# Editing a minibinder against a NIPSNAP domain-containing protein

A tryptophan, the bulkiest side chain at the site, stood on a helix of the target, a NIPSNAP domain-containing protein from Pseudomonadota. The site spanned helices and strands, mixing charged, polar and hydrophobic groups.

Target sequence: MIYELKKYTANPGKAEALKQRFQARTMPIFERLGIEVLHCWTEPGAPDAFYYLTRFPSAEARDAALQAFGADPEWKAAKAASETDGPLLAGQTTVALVPTEFSPHEKA

Starting binder, 92 residues: MLTREEVIRELRRLFREAIRELRENAGAGPAVKQRIIKKLFREMIEVLKRYLDEKDVEKVRQRMQNFLDGEGPDEYELRVFLESIIREVRSR

The two are predicted to dock like this:
Amino acid sequence: MIYELKKYTANPGKAEALKQRFQARTMPIFERLGIEVLHCWTEPGAPDAFYYLTRFPSAEARDAALQAFGADPEWKAAKAASETDGPLLAGQTTVALVPTEFSPHEKA
Amino acid sequence: MLTREEVIRELRRLFREAIRELRENAGAGPAVKQRIIKKLFREMIEVLKRYLDEKDVEKVRQRMQNFLDGEGPDEYELRVFLESIIREVRSR
């Protein structure tokens, strides 16, 4: 299992649009493509920050799924429609994570 | 002319230069970051042409486009993408 914690930073004034796109478009497309989203968070004191955690069965599965996402016609349409006034993202970072054996929720 | 190992070495050099440029422009908007990544991809294609046939180069071009059309590339995703390309080169 490969876990990735992503942090999105929205452009000024775009935080709500970014979160709405993620909820309404990104997450359903992820689910259809086999990209499992485990949690999403905001950060108190950082209103433009948005975090989510994904899980993949392997590096190869992750590569294939993200390639399929970039090629997906629904995603392309959603991105274009939501970014007519410029991009929503100012930036993003990813941290790759491996569960410890004492992690309370990895056993399932 | 280039060997497999020379191609891999050049790809890694190009990547290090692109990462340095991205870090120097960390406060820049997404258009600047896109431009840097597109430049890296063009340079990688020129190196790959010296080792891969036209069919395989075109598959890499498509993978590069899918990467750019995703939600937002970052240094980690770019590194993982590079390693997937290097793995492809090694399989030849």

All structures and outcomes here came from computation, and no affinity was measured. Each mutant was made by editing the binder that was the running best at the time.

## Mutant 1: p.Glu71Trp

Binder Glu71, in the loop between helices 3 and 4, had touched target Tyr8, Trp75 and Leu89 and formed a salt bridge with target Arg21. Relative to the running best, p.Glu71Trp made the predicted interaction neither stronger nor weaker, and it was dropped.

The tryptophan lay against target Lys6, Phe30, Ala65 and Leu66 and hydrogen-bonded to target Tyr52. Losing the salt bridge, along with hydrogen bonds from binder Gly70 and Asp74, may have offset these gains.

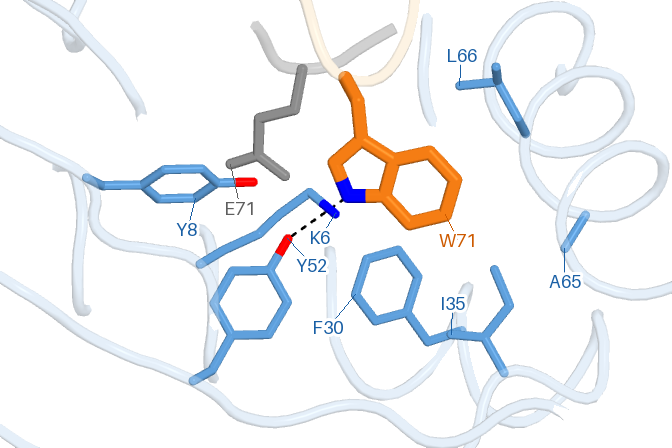
Edit p.Glu71Trp with target Lys6, Phe30, Tyr52 and Leu66, showing the old side chain gray, the new one orange and target residues blue. Throughout, dashed lines are the polar contacts of just the one model drawn; some don't hold up in repeat predictions, and the text doesn't count them.

## Mutant 2: p.Val80Met

Binder Val80, on helix 4, had rested against target Arg62. With p.Val80Met, predicted binding improved, and this mutant became the running best.

Methionine touched the same arginine. Its longer, flexible side chain may have fitted the arginine's hydrocarbon stem better, although no new partner explained the gain.

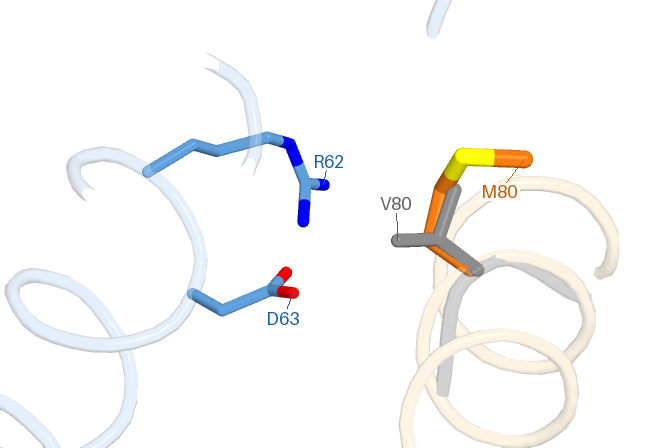
Edit p.Val80Met with target Arg62 and Asp63.

## Mutant 3: p.Asn66Tyr and p.Met80Pro

Binder Asn66, on helix 3, had hydrogen-bonded to target Gln67 and touched target Ala71, while binder Met80 lay on target Arg62. In comparison to the running best, the mutant showed a large loss of predicted affinity and was discarded.

It could not be placed reliably on the target. Proline lacks the backbone NH that a helix needs and may have distorted helix 4, but the tyrosine could also have contributed.

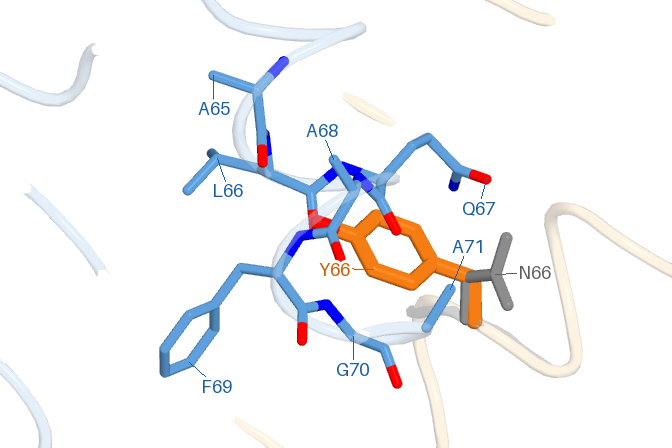
Edit p.Asn66Tyr, overlaid on the earlier design's pose, with target Gln67, Gly70 and Ala71.

## Mutant 4: p.Pro30Val, p.Asp69Ser, p.Tyr76Lys and p.Met80Phe

Binder Pro30 (helix 2) had touched target Pro87, and binder Asp69 (helix 3) had met target Gly70, Trp75 and Lys76. On binder helix 4, Tyr76 had contacted target Glu4, Thr94 and Ala96, and Met80 target Arg62. Together the edits made the predicted interaction much weaker, and none was kept.

The bound arrangement was uncertain, so the cause stayed open. Removing the tyrosine ring from the target's strands was one plausible cost.

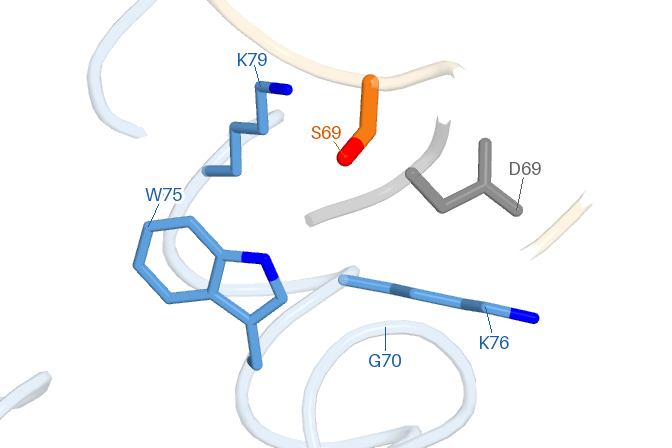
Edit p.Asp69Ser, overlaid on the earlier design's pose, with target Gly70, Trp75, Lys76 and Lys79.

## Mutant 5: p.Glu77Asp and p.Met80Leu

On binder helix 4, Glu77 had formed salt bridges with target Lys6 and Arg62 while lying near the like charge of target Glu4. Binder Met80 had touched the same arginine. Predicted binding was essentially unaffected, and the running best stood.

Aspartate kept both the attractions and the repulsion, adding a hydrogen bond to target Gln92, a partner to which binder Asp74 lost its own. Leucine still met target Arg62. These conservative edits apparently traded similar contacts.

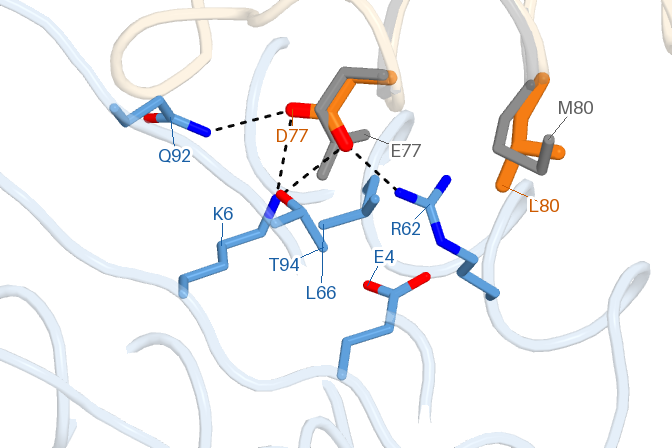
Edits p.Glu77Asp and p.Met80Leu with target Glu4, Lys6, Arg62 and Gln92.

## Mutant 6: p.Arg63Lys and p.Glu71Gln

Binder Arg63, on helix 3, had touched target Gln67 and bonded to it through the backbone. In the running best, binder Glu71 had hydrogen-bonded to target Tyr8 and touched target Trp75. The binder carrying both edits showed a gain in predicted affinity and became the running best.

Lysine preserved the arginine's contacts. Glutamine hydrogen-bonded to target Tyr8 and Tyr52 and lay against target Phe30 and Phe69, while binder Asn66 gained contact with target Gly70. A neutral amide probably suited this aromatic pocket better than a charge, though neither edit was tested alone.

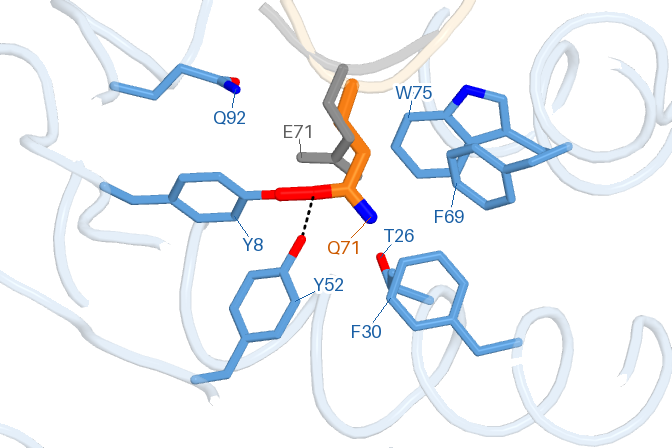
Edit p.Glu71Gln with target Tyr8, Phe30, Tyr52 and Phe69.

## Mutant 7: p.Arg79Lys

Binder Arg79, on helix 4, had made no lasting contact with the target. The edit left the predicted interaction about as strong as before and was not retained.

Lysine found no partner either, as might be expected when one positive side chain replaces another outside the interface.

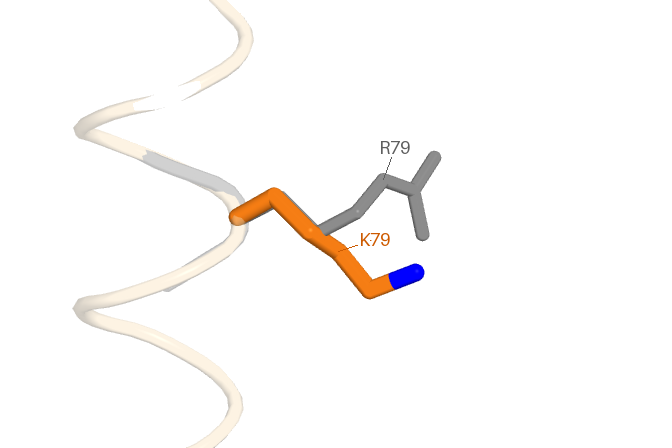
Edit p.Arg79Lys, with no target residue near enough to draw.

## Mutant 8: p.Gln71Ala and p.Glu88Phe

Binder Gln71 had occupied the pocket of target Tyr8, Phe30, Tyr52 and Phe69, whereas binder Glu88, on helix 4, had no regular partner. Predicted binding was about the same, and neither edit was adopted.

Alanine only grazed target Phe69 and Gln92, and the new phenylalanine stayed unengaged. The glutamine's hydrogen bonds thus seemed dispensable, perhaps because they only just repaid the cost of taking an amide out of water.

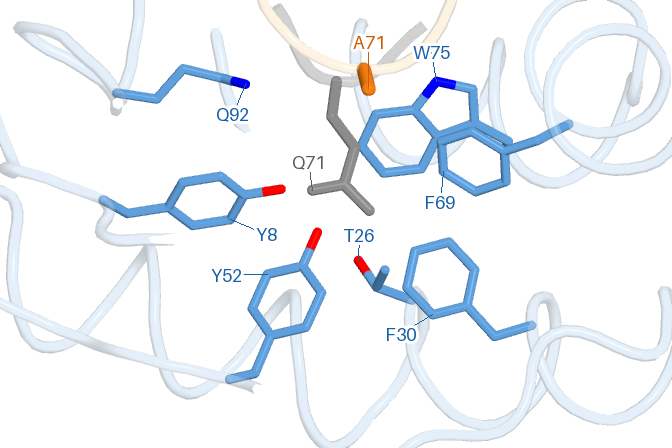
Edit p.Gln71Ala with target Tyr8, Tyr52, Phe69 and Gln92.

## Mutant 9: p.Pro30Leu, p.Gln34Glu, p.Gln71Ala and p.Glu77Asn

On binder helix 2, Pro30 had brushed target Leu89 and Ala90, and Gln34 had no stable contact. Binder Gln71 had sat in the aromatic pocket, and binder Glu77 among target Glu4, Lys6 and Arg62. The mutant showed a gain in predicted affinity, and all four edits passed into the running best.

Binder Leu30 lay along target Leu89, Ala90 and Gly91, making a backbone-to-backbone hydrogen bond with the alanine. Binder Ala71 touched target Leu66 and bonded through its backbone to target Lys6 and Gln92. Binder Asn77 hydrogen-bonded to target Arg62 and Thr94, while binder Glu34 remained free. Better packing and relief of the repulsion from target Glu4 were plausible causes, but their shares could not be separated.

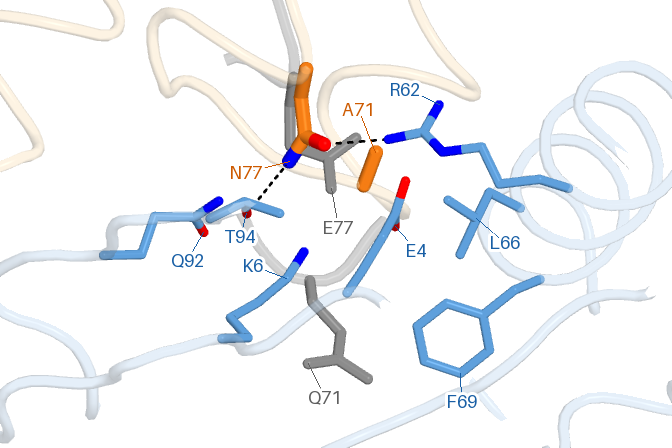
Edits p.Glu77Asn and p.Gln71Ala with target Glu4, Lys6, Arg62, Gln92 and Thr94.

## Mutant 10: p.Lys33Ala and p.Arg79Leu

Neither binder Lys33 (helix 2) nor binder Arg79 had consistently touched the target. The edits made the predicted interaction neither stronger nor weaker and were set aside.

The replacements were equally unengaged, suggesting that these positive charges contributed little to the interface.

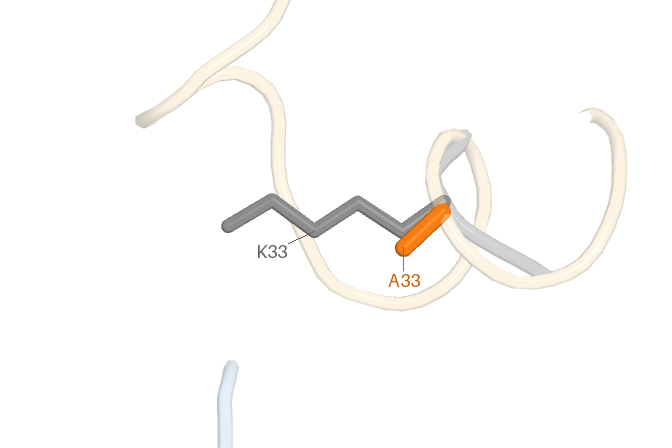
Edit p.Lys33Ala, with no target residue within drawing range.

## Mutant 11: p.Asn66His, p.Phe67Arg, p.Asp74Glu and p.Asn77Gln

On binder helix 3, Asn66 had hydrogen-bonded to target Gln67, which binder Phe67 only brushed. Binder Asp74, in the loop, had bonded to target Gln92 and Thr94, and binder Asn77 to target Arg62 and Thr94. Predicted binding suffered greatly, and the mutant was rejected.

No dependable model of the complex emerged. Enlarging three short polar side chains may have spoiled their hydrogen-bond geometry, or arginine may have disturbed the binder's own packing.

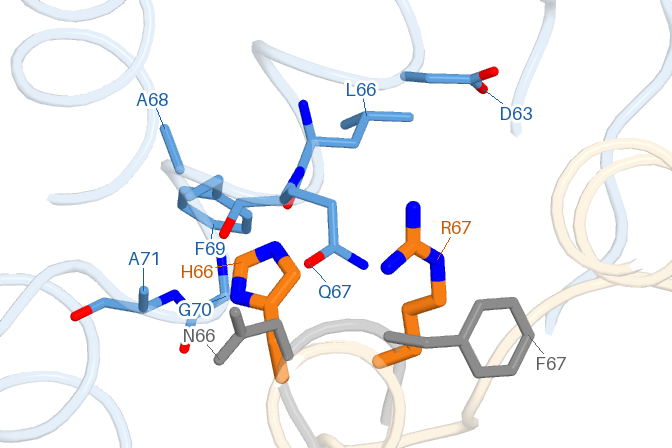
Edits p.Asn66His and p.Phe67Arg, overlaid on the earlier design's pose, with target Asp63, Gln67 and Gly70.

## Mutant 12: p.Arg79Lys

Binder Arg79 still lacked a target partner when this edit recurred in the newer background. The mutant showed no appreciable change in predicted affinity, and arginine stayed.

Lysine again formed no persistent contact, consistent with a position outside the interface.

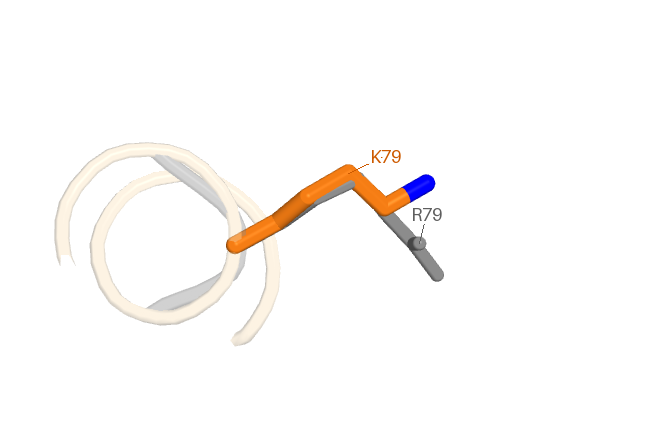
Edit p.Arg79Lys, with no target residue close enough to show.

## Mutant 13: p.Phe67Ser and p.Ala71Tyr

Binder Phe67 had grazed target Gln67, and binder Ala71 had touched target Leu66 while its backbone bonded to target Lys6 and Gln92. The edits made the predicted interaction much weaker and were discarded.

Serine kept the glancing contact. Tyrosine pressed against target Lys6, Arg62 and Leu66 but lost the backbone bond to the lysine. Bulk alone was a doubtful explanation, since tryptophan had been tolerated here in the starting design. The phenylalanine may also have supported the binder's fold.

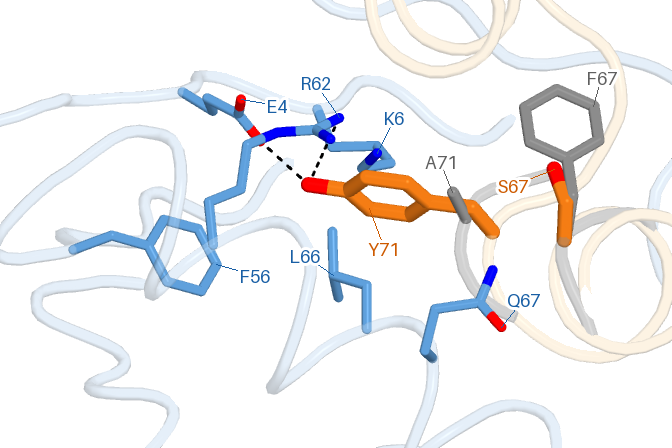
Edits p.Ala71Tyr and p.Phe67Ser with target Lys6, Arg62, Leu66 and Gln67.

## Mutant 14: p.Ala71Leu and p.Arg79Glu

Binder Ala71 had presented its backbone to target Lys6 and Gln92, while binder Arg79 had no partner. With these edits predicted binding suffered, and the running best was retained.

Leucine reached target Phe30, Leu66 and Phe69, and glutamate stayed free. The backbone bond to target Lys6 disappeared, as did that between binder Leu30 and target Ala90. These losses may have outweighed new links from binder Gly72 to target Gln92 and binder Asp74 to target Lys6, though the charge reversal could not be excluded.

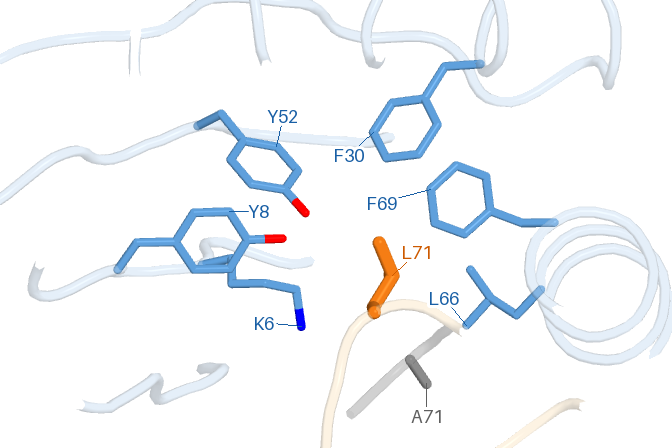
Edit p.Ala71Leu with target Lys6, Phe30, Leu66 and Phe69.

## Mutant 15: p.Leu68Ile, p.Pro73Arg, p.Tyr76Ala and p.Phe81Tyr

Binder Tyr76 had hydrogen-bonded to target Glu4 and covered target Thr94 and Ala96. Binder Leu68 (helix 3), Pro73 (loop) and Phe81 (helix 4) had skimmed target Lys79, Gln92 and Gln67, respectively. The mutant showed a large loss of predicted affinity and was dropped.

Alanine reached only target Thr94, the other new residues made faint contact at most, and binder Asp74 no longer packed against target Gln92. Loss of the tyrosine was the most visible candidate cause, although it was not isolated.

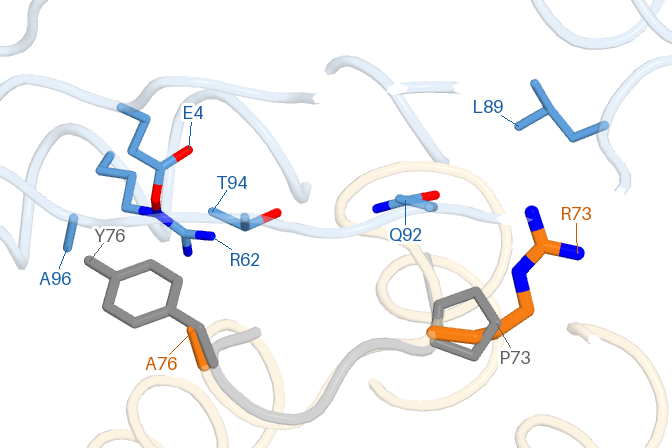
Edits p.Tyr76Ala and p.Pro73Arg with target Glu4, Gln92, Thr94 and Ala96.

## Mutant 16: p.Leu30Tyr, p.Ala71Glu, p.Asn77Glu and p.Met80Val

Binder Leu30 had lain along target Leu89 to Gly91, and binder Ala71 had bonded to target Lys6 and Gln92. Binder Asn77 and Met80 had both met target Arg62. The edits made the predicted interaction weaker, and none was carried forward.

Tyrosine touched target Pro87 instead, losing the backbone bond to target Ala90. Binder Glu71 hydrogen-bonded to target Tyr8 and Tyr52, binder Glu77 regained its salt bridges and its closeness to target Glu4, and valine met target Arg62. Three edits restored starting residues, which probably undid earlier gains.

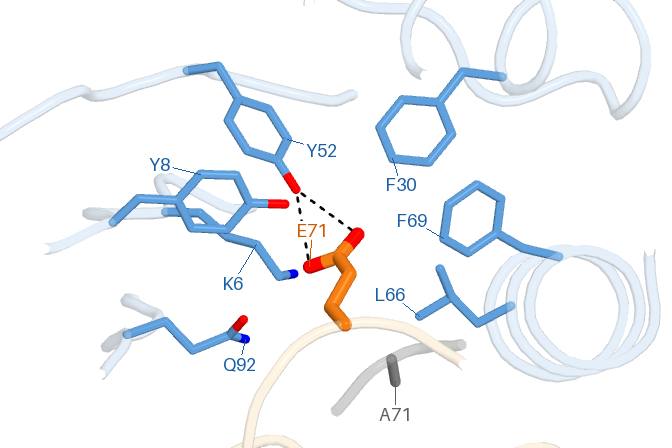
Edit p.Ala71Glu, with the old binder overlaid on the new pose, beside target Lys6, Tyr8 and Tyr52.

## Mutant 17: p.Glu24Ala

Binder Glu24, on helix 1, had no sustained contact with the target. Predicted binding was essentially unaffected, and the edit was not kept.

Alanine made none either, so this position apparently had little bearing on the interface.

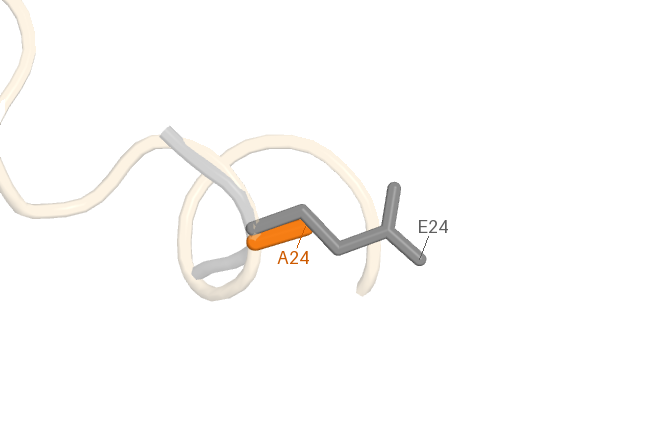
Edit p.Glu24Ala, with no target residue near enough to appear.

## Mutant 18: p.Leu30Phe, p.Lys63Phe, p.Asp74Glu and p.Phe81Ile

Binder Leu30 and Asp74 had held the target stretch from Leu89 to Thr94. Binder Lys63 had bonded through its backbone to target Gln67, which binder Phe81 brushed. The mutant showed a large loss of predicted affinity and was rejected.

Binder Phe30 and Glu74 kept their predecessors' hydrogen bonds, while binder Ile81 lost contact. Binder helix 3, however, lost its bonds from positions 63 and 66 to target Gln67 and from position 69 to target Trp75. An unseated helix was a plausible explanation, though no single edit could be blamed.

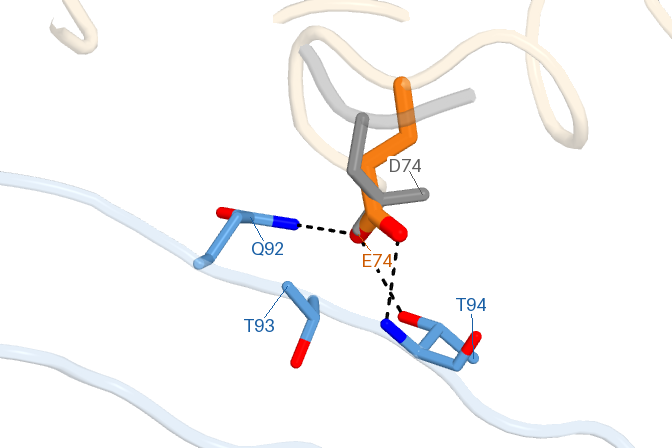
Edit p.Asp74Glu with target Gln92, Thr93 and Thr94.

## Mutant 19: p.Leu30Ile, p.Asn66Ser, p.Asp69Glu and p.Tyr76Phe

Binder Leu30 had covered target Leu89 to Gly91. Binder Asn66, the Asp69 backbone and Tyr76 had hydrogen-bonded to target Gln67, Trp75 and Glu4, respectively. Relative to the running best, the edits made the predicted interaction weaker, and they were discarded.

Isoleucine kept the backbone bond but packed only against target Leu89. Serine lost the bond to target Gln67, and phenylalanine, lacking a hydroxyl, lost target Glu4. A new salt bridge from binder Glu69 to target Lys79 apparently could not compensate.

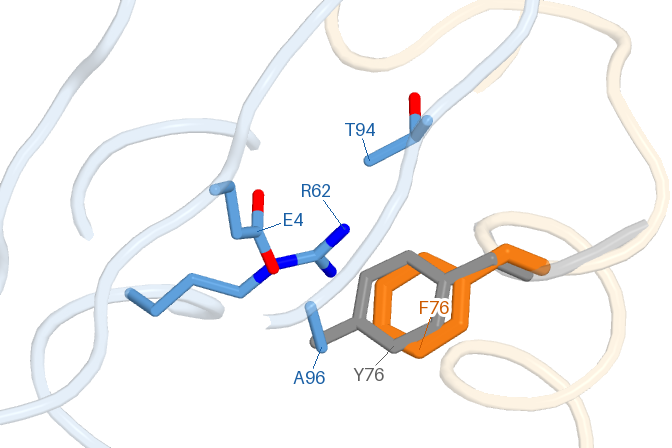
Edit p.Tyr76Phe with target Glu4, Thr94 and Ala96.

## The final design and what the target wanted

The overall best was mutant 9, which was predicted to bind far better than the start, through a confidently modelled interface. It carried p.Pro30Leu, p.Gln34Glu, p.Arg63Lys, p.Glu71Ala, p.Glu77Asn and p.Val80Met.

Final sequence: MLTREEVIRELRRLFREAIRELRENAGAGLAVKERIIKKLFREMIEVLKRYLDEKDVEKVRQKMQNFLDGAGPDEYNLRMFLESIIREVRSR

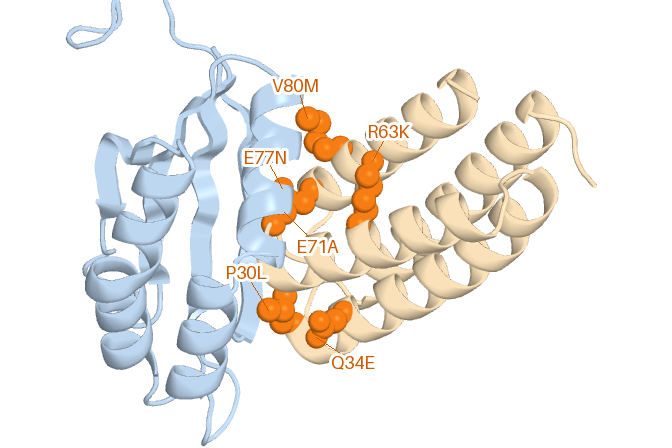
The whole final complex, with the target pale blue, the binder pale orange and side chains that differ from the start as orange spheres.

Along the target's strands and the adjoining loop, the predictions favored close packing combined with hydrogen bonds. Binder Leu30 supplied an aliphatic side chain for target Leu89 to Gly91, binder Asp74 a hydrogen-bond acceptor for target Gln92 and Thr94, and binder Tyr76 a ring for target Thr94 and Ala96 with a hydroxyl for target Glu4. The preferred design also had a small residue at binder position 71, its backbone reaching target Lys6, and a neutral amide at position 77, where the target's charges were mixed.

Against the target's helices, the predictions favored keeping the hydrogen bonds of binder Asn66 and of the backbone at binder positions 63 and 69, with methionine at position 80 lying on target Arg62. That methionine was the only gain traced to a single edit, and the other preferences were inferred from combinations.

The predictions disfavored combinations that put proline in binder helix 4, replaced binder Phe67, Asp74 or Tyr76, or enlarged binder Ala71 once its backbone had engaged target Lys6. Edits confined to binder positions 24, 33 and 79 made little difference, and extra salt bridges did not reliably improve predicted binding.